Scientist: The target is a helix-turn-helix domain protein from Thiocapsa, possibly just one domain of it.

Its sequence is: MNRELSRSEQIGQRLTSTRIRNGWSIEELALHTNGTISKSRISNFEAGLRRPDIEIAEILATTFGDVSAAWLLKLEKSPDSSAQRPKDEPTKIAGQGSVRGFL

The starting binder is: PSEEERERAEEELDDIMNDLLDLLDIVASLPPSLARRLLRIVIILFRNRARRFARRFPSYREEAFRKVNVAIERFIADNQ

Backbone model:
Amino acid sequence: MNRELSRSEQIGQRLTSTRIRNGWSIEELALHTNGTISKSRISNFEAGLRRPDIEIAEILATTFGDVSAAWLLKLEKSPDSSAQRPKDEPTKIAGQGSVRGFL
Amino acid sequence: PSEEERERAEEELDDIMNDLLDLLDIVASLPPSLARRLLRIVIILFRNRARRFARRFPSYREEAFRKVNVAIERFIADNQ
């Protein structure tokens, strides 16, 4: 049963994939932002229930260090429009629940 | 359905979800008995908003109800 992901869900998947690649839990990501973004807010962003605004996306991108805010918001196709990202162009998730470490 | 209609639908659904989550944050700050009564009202209001939205944008019907239901279900799980 394939389901097309909404834009907000696609943004959330990029956030989840990036966080997991860094080996962080949601709580750890919140701590790395110095508490600027609470774990509850991150959870809602990853679920696609709420979109991060541009300021939040910039904080997250800075925290990760290897993706741009524009890519996190799906405004760019390349994860490295600020020139520092191996990209792995993910499309919508066809096989849900597969979030191992491979990109 | 034009690309402008898709963008408008996505923006309207975002507004619905932002309003819902903002209101659920308020509910989370209330004493449990009051929170349960207000939550019931919130559920009715936002299922009705989702229904009206789905009439204008039928291809987003499943997504709208799913997102509203998921937000409410996660809220109940986190606050119970």
């Amino acid at each position: 049963m394939n389901r097309e992901l909404s834009r907000s869900e696609q943004i959330g998947q990029r956030l989840t994939s990036t966080r997991i690649r860094n080996g962080w839990s949601i709580e750890e990501l919140a701590l790395h932002t110095n508490g600027t973004i609470s774990k509850s807010r991150i959870s809602n962003f990853e679920a696609g229930l709420r979109r991060p605004d541009i300021e939040i996306a910039e904080i997250l991108a800075t925290t990760f260090g290897d993706v741009s805010a524009a890519w996190l918001l799906k405004l760019e196709k390349s994860p490295d429009s600020s020139a520092q990202r191996p990209k792995d162009e993910p499309t919508k998730i066809a096989g849900q629940g597969s979030v191992r470490g491979f990109l | 359905p034009s690309e402008e209609e898709r963008e408008r639908a996505e923006e309207e659904l975002d507004d619905i979800m932002n309003d819902l989550l903002d209101l659920l944050d308020i509910v989370a700050s209330l004493p449990p008995s009051l929170a349960r009564r207000l939550l019931r009202i919130v559920i009715i209001l936002f299922r009705n908003r989702a229904r009206r939205f789905a009439r204008r944008f039928p291809s987003y019907r499943e997504e709208a109800f799913r997102k509203v239901n998921v937000a409410i279900e996660r809220f109940i799980a986190d606050n119970q």

Where is the site?

Colleague: It spans target residues R3 to E9, then S40, S43, N44 and A47 in helix, and a loop of G48, L49, R50 and R51. The binder faces it with helices 1 and 3. All structures and outcomes here are computed, with none checked by experiment. Each step is compared with the template, the best binder so far.

Scientist: What do D to Y at position 14 and D to V at 22 do?

Colleague: They underperform in silico. These helix 1 acids form salt bridges with target R51 and R50, respectively. Neutral replacements cannot, and no reliable pose emerges.

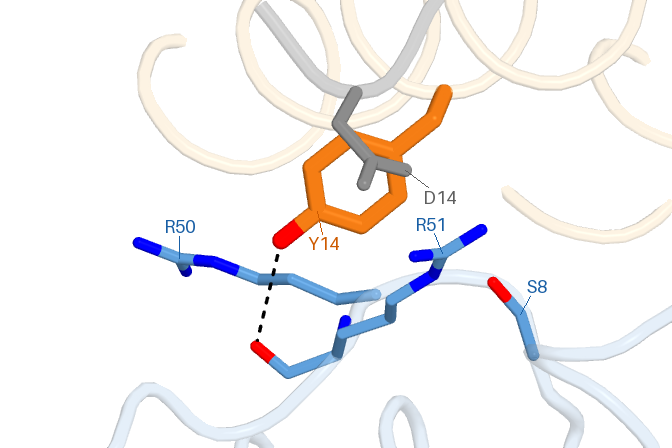
D to Y at 14 near target S8, R50 and R51, with the old side chain gray, the new orange and target residues blue. Dashes in these pictures mark polar contacts in a single prediction; the discussion ignores those that don't recur across predictions.

Scientist: And E to L at 10 with K to R at 67?

Colleague: That comes out behind in the prediction, its placement uncertain. Binder E10 only grazes the target, but K67, on helix 3, hydrogen-bonds to target S6 and the G48 backbone. Arginine's broader tip may fit poorly there.

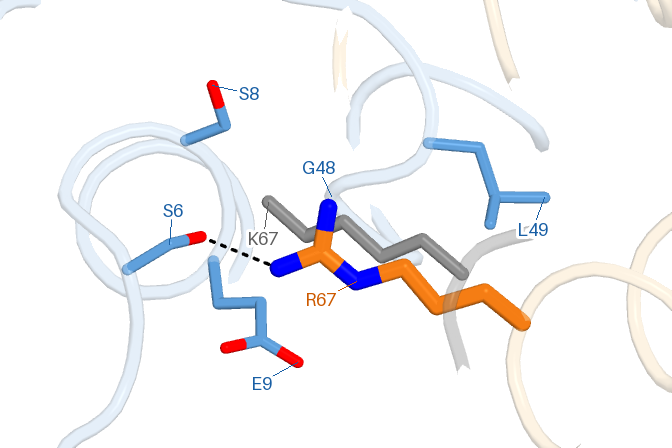
K to R at 67, with target S6, S8, E9, G48 and L49.

Scientist: L to Y at 21 and R to Y at 66?

Colleague: Together they are expected to hurt. Binder L21 rests against target N44, L49 and R50, while R66 pairs with target E9. The tyrosine variant has no dependable pose, so the cause stays open.

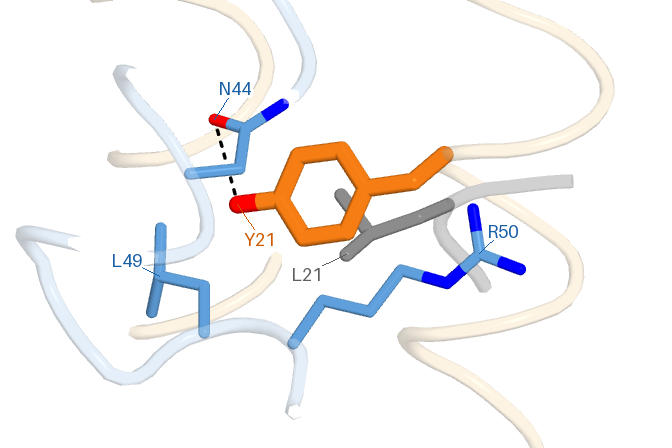
L to Y at 21, with target N44, L49 and R50.

Scientist: N to E at 18 with L to H at 21?

Colleague: The modelled interface deteriorates, leaving no clear pose. Binder N18 only brushes target R50; polar histidine may be a poor replacement for leucine's packing.

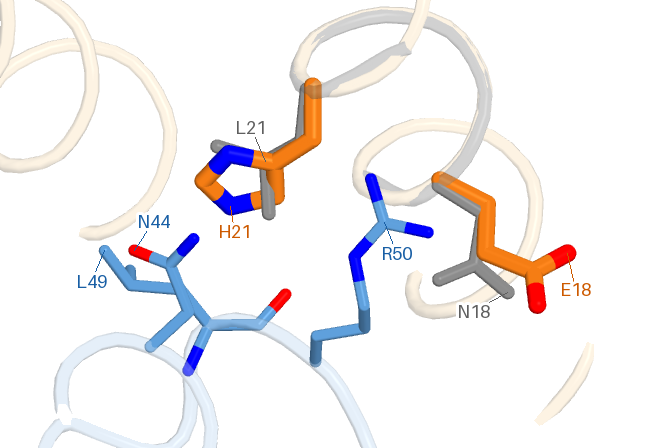
N to E at 18 and L to H at 21, overlaid on the earlier pose near target N44, L49 and R50.

Scientist: N to D at 18 with L to W at 21?

Colleague: This outperforms the template by far in silico and replaces it. Binder D18 gains a salt bridge to target R51. W21 keeps leucine's packing partners and hydrogen-bonds to the target's L49 backbone, which leucine's side chain cannot do. Binder R6 and D15 also gain salt bridges, while D22 loses its own. The two substitutions share the credit.

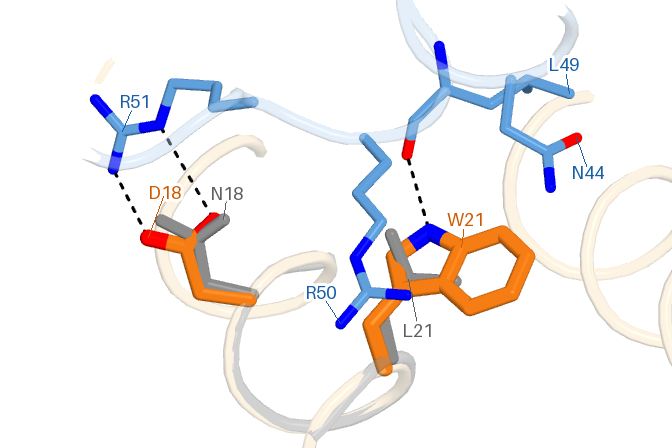
N to D at 18 and L to W at 21 near target N44, L49, R50 and R51, with the old binder overlaid on the new pose.

Scientist: R to I at 6 and A to L at 71?

Colleague: They are computed to be strongly unfavorable, with no trustworthy pose. Isoleucine cannot keep binder R6's salt bridge to target E4. Binder A71 has no steady contact to lose.

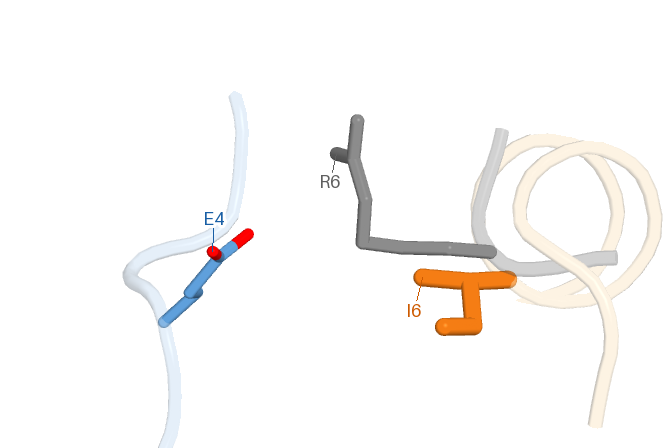
R to I at 6, with target E4.

Scientist: E to N at 10 with S to E at 59?

Colleague: The modelled interface improves, and this becomes the template. Binder N10 still lies against target S6, and its amide adds a hydrogen bond to the target's E4 backbone. Binder D14 also engages target S8, though R66 loses its salt bridge. Loop position 59 makes no steady contact either way, but its role isn't isolated.

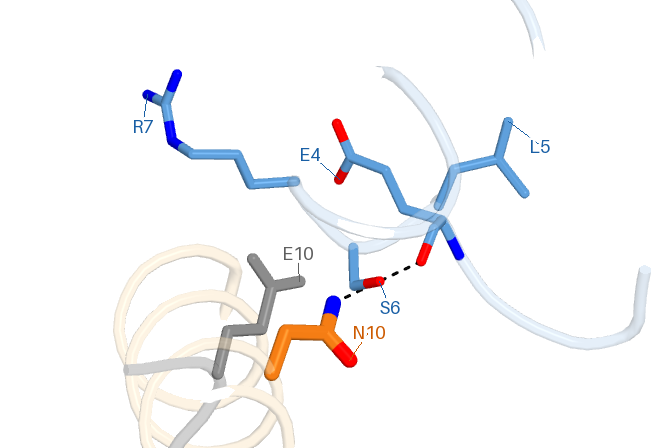
E to N at 10, with target E4, L5, S6 and R7.

Scientist: R to Y at 6 and K to L at 67?

Colleague: That falls far behind in the prediction, without a settled pose. Both positive charges go, and with them the possibility of salt bridges to target E4 and E9.

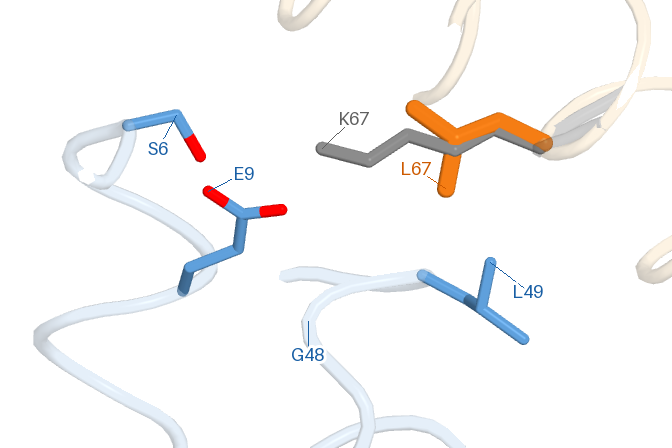
K to L at 67, overlaid on the earlier pose near target S6, E9, G48 and L49.

Scientist: W to D at 21 with E to N at 63?

Colleague: The pair is expected to hurt badly, and placement becomes uncertain. Asparagine removes a like charge near target E9, but aspartate probably cannot replace tryptophan's broad contact with target N44 and R50.

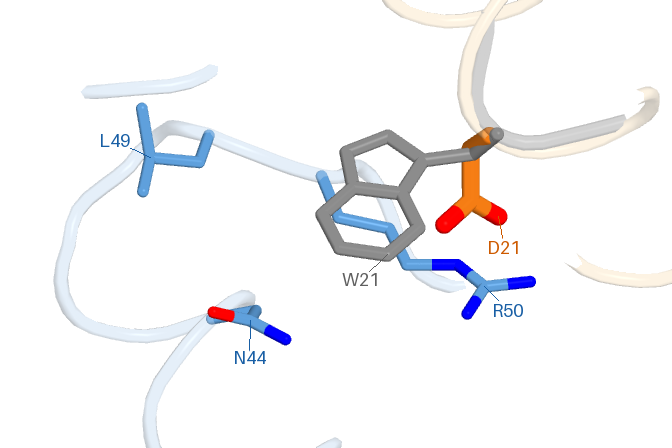
W to D at 21, overlaid on the earlier pose near target N44, L49 and R50.

Scientist: E to D at 63 and D to F at 78?

Colleague: In silico, this underperforms heavily. Binder position 63 stays negative beside target E9, and F78 packs against target S40, which aspartate only grazes. These contacts don't explain the drop.

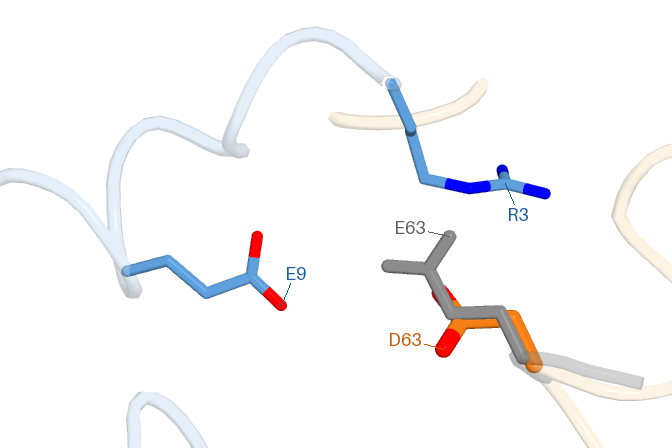
E to D at 63, with target R3 and E9.

Scientist: D to N at 15 with E to Q at 59?

Colleague: It comes out behind in the prediction. Binder position 15 trades its salt bridge to target R51 for a hydrogen bond, and 59 still has no steady contact. Losing two negative charges may matter against an arginine-rich site.

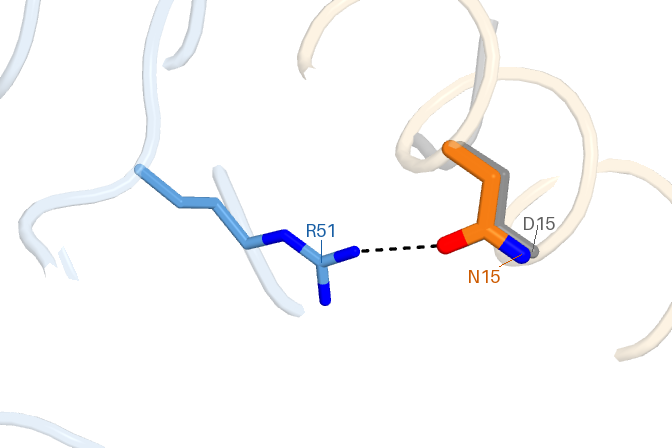
D to N at 15, with target R51.

Scientist: What about N to E at 10, W to L at 21 and Y to S at 60?

Colleague: The modelled interface deteriorates sharply, and the pose shifts. Binder positions 10 and 21 lose their hydrogen bonds to the target backbone, 60 leaves target R3, and D14 loses its bonds to target S8. New salt bridges to target R50 and R51 apparently don't compensate.

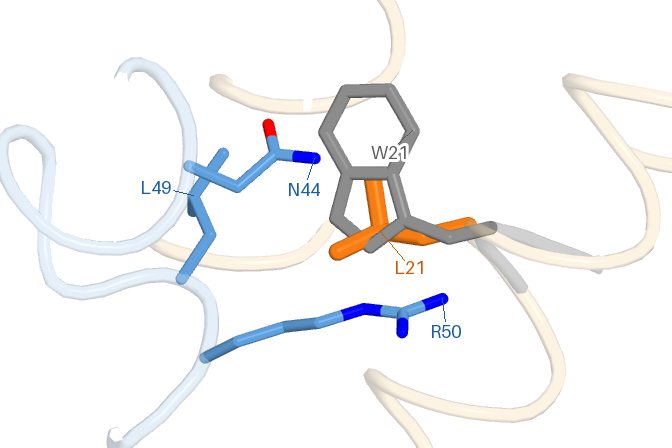
W to L at 21 near target N44, L49 and R50, with the old binder overlaid on the new pose.

Scientist: R to Y at 6, this time with D to Y at 18?

Colleague: It is computed to be very unfavorable, yielding no reliable pose. Tyrosines cannot reproduce the salt bridges from binder R6 to target E4 and binder D18 to target R51.

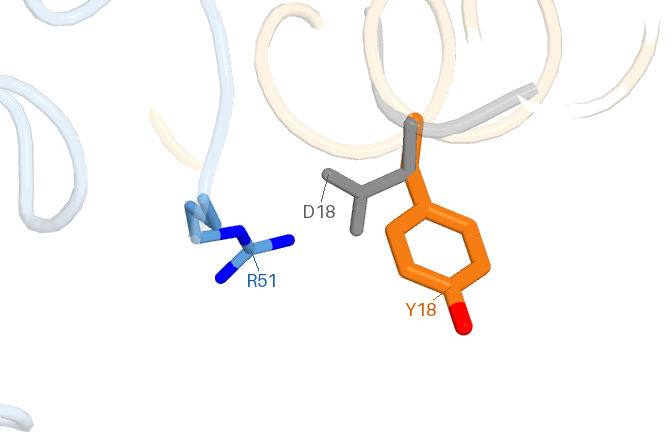
D to Y at 18, overlaid on the earlier pose near target R51.

Scientist: R to Q at 6, D to E at 15 and E to H at 63?

Colleague: These come out ahead in the prediction, and all carry into the template. Binder Q6 replaces the salt bridge with packing on target E4 and a hydrogen bond to its backbone. Binder H63 removes the like charge beside target E9 and hydrogen-bonds to both E9 and R3. Binder E15 barely reaches target R51, so the earlier salt bridge there seems dispensable.

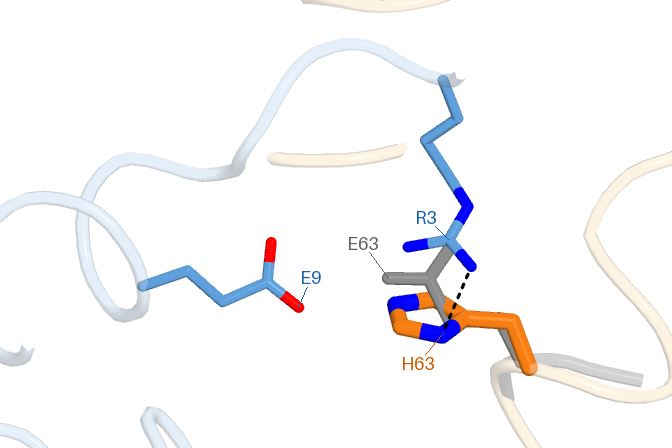
E to H at 63, with target R3 and E9.

Scientist: W to D at 21 with K to R at 67?

Colleague: They are expected to hurt considerably, and the pose is unresolved. Binder W21's ring and its bond to the target's L49 backbone go, while arginine may disturb lysine's fit among target E9, G48 and L49.

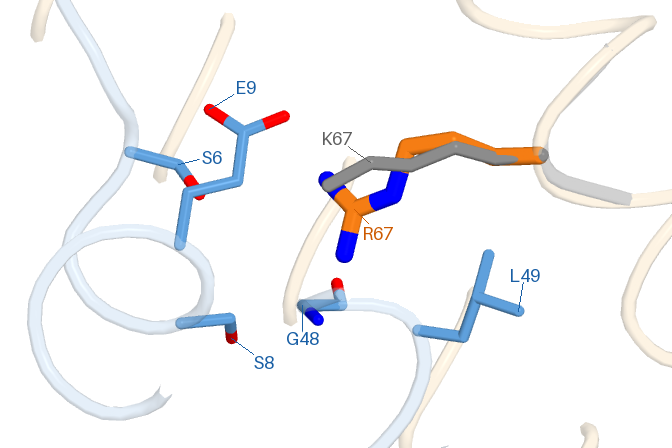
K to R at 67, overlaid on the earlier pose near target S6, S8, E9, G48 and L49.

Scientist: E to R at 15 and D to R at 18?

Colleague: That underperforms by a wide margin in silico, with no convincing pose. Two acids near target R51, one salt-bridged to it, become positive and probably repel it.

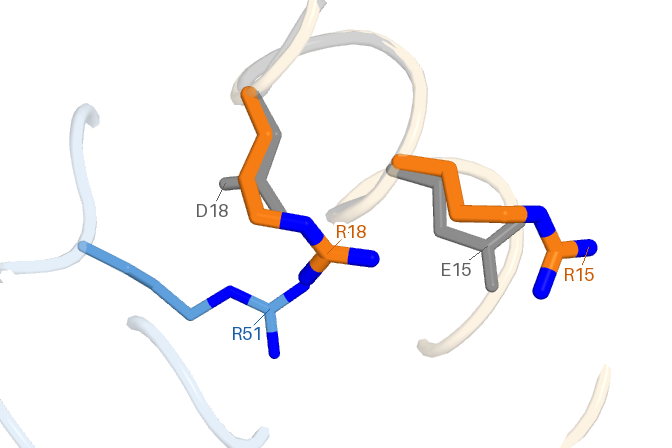
E to R at 15 and D to R at 18, overlaid on the earlier pose near target R51.

Scientist: Q to L at 6, K to F at 67 and R to F at 74?

Colleague: The prediction puts this far behind and cannot place it confidently. These hydrophobic side chains cannot hydrogen-bond as the originals do: binder Q6 to target E4, K67 to target G48, and R74 to target S43 and N44.

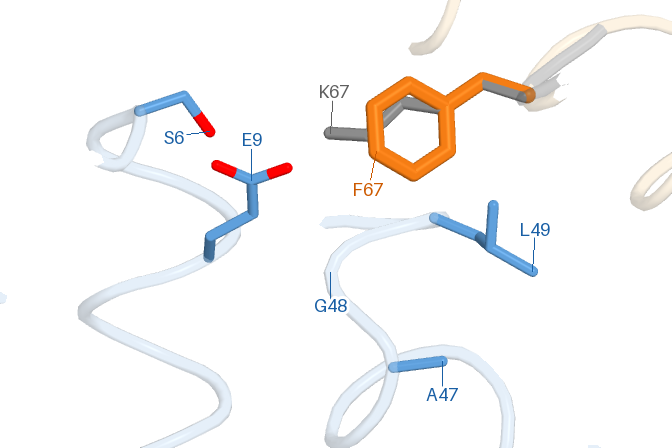
K to F at 67, overlaid on the earlier pose near target S6, E9, A47, G48 and L49.

Scientist: D to E at 14 with R to V at 74?

Colleague: Computed to be strongly unfavorable, this also lacks a dependable pose. Binder D14 hydrogen-bonds to target S6, S8 and the R7 and S8 backbone, an arrangement longer glutamate may not fit. Valine cannot make binder R74's bonds to target S43 and N44.

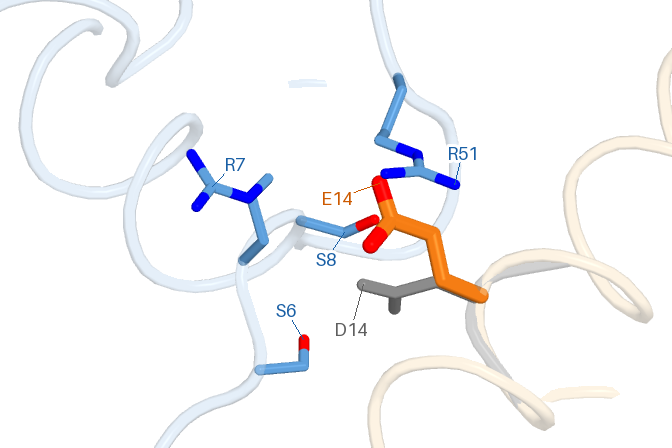
D to E at 14, overlaid on the earlier pose near target S6, R7, S8 and R51.

Scientist: Which design is best overall?

Colleague: The template with Q6, N10, E15, D18, W21, E59 and H63. It far outperforms the start in silico, with a confidently predicted interface.

Its sequence is: PSEEEQERANEELDEIMDDLWDLLDIVASLPPSLARRLLRIVIILFRNRARRFARRFPEYREHAFRKVNVAIERFIADNQ

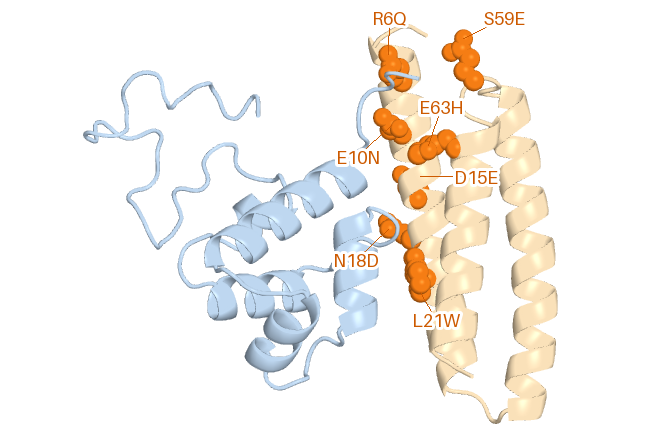
The final complex, with the target pale blue, the binder pale orange and side chains that differ from the start as orange spheres.

Scientist: So what does this target want from a binder?

Colleague: On helix 1, the predictions favor amides at 6 and 10 for the target's E4 backbone, aspartate at 14 for target S6 to S8, and acids at 18 and 25 facing target R51 and R50. Tryptophan at 21 supplies both packing and a bond to the target's L49 backbone.

Further along the binder, they favor Y60 against target R3, H63 between target R3 and E9, K67 beside target E9, G48 and L49, and R74 reaching target S43 and N44.

They disfavor positive charge near target R51, hydrophobic replacements at binder positions 6, 67 and 74, and aspartate at 21. Even charge-preserving substitutions at 14 and 67 appear only in variants that fall behind. Because substitutions always come in groups, each single-position preference remains an inference.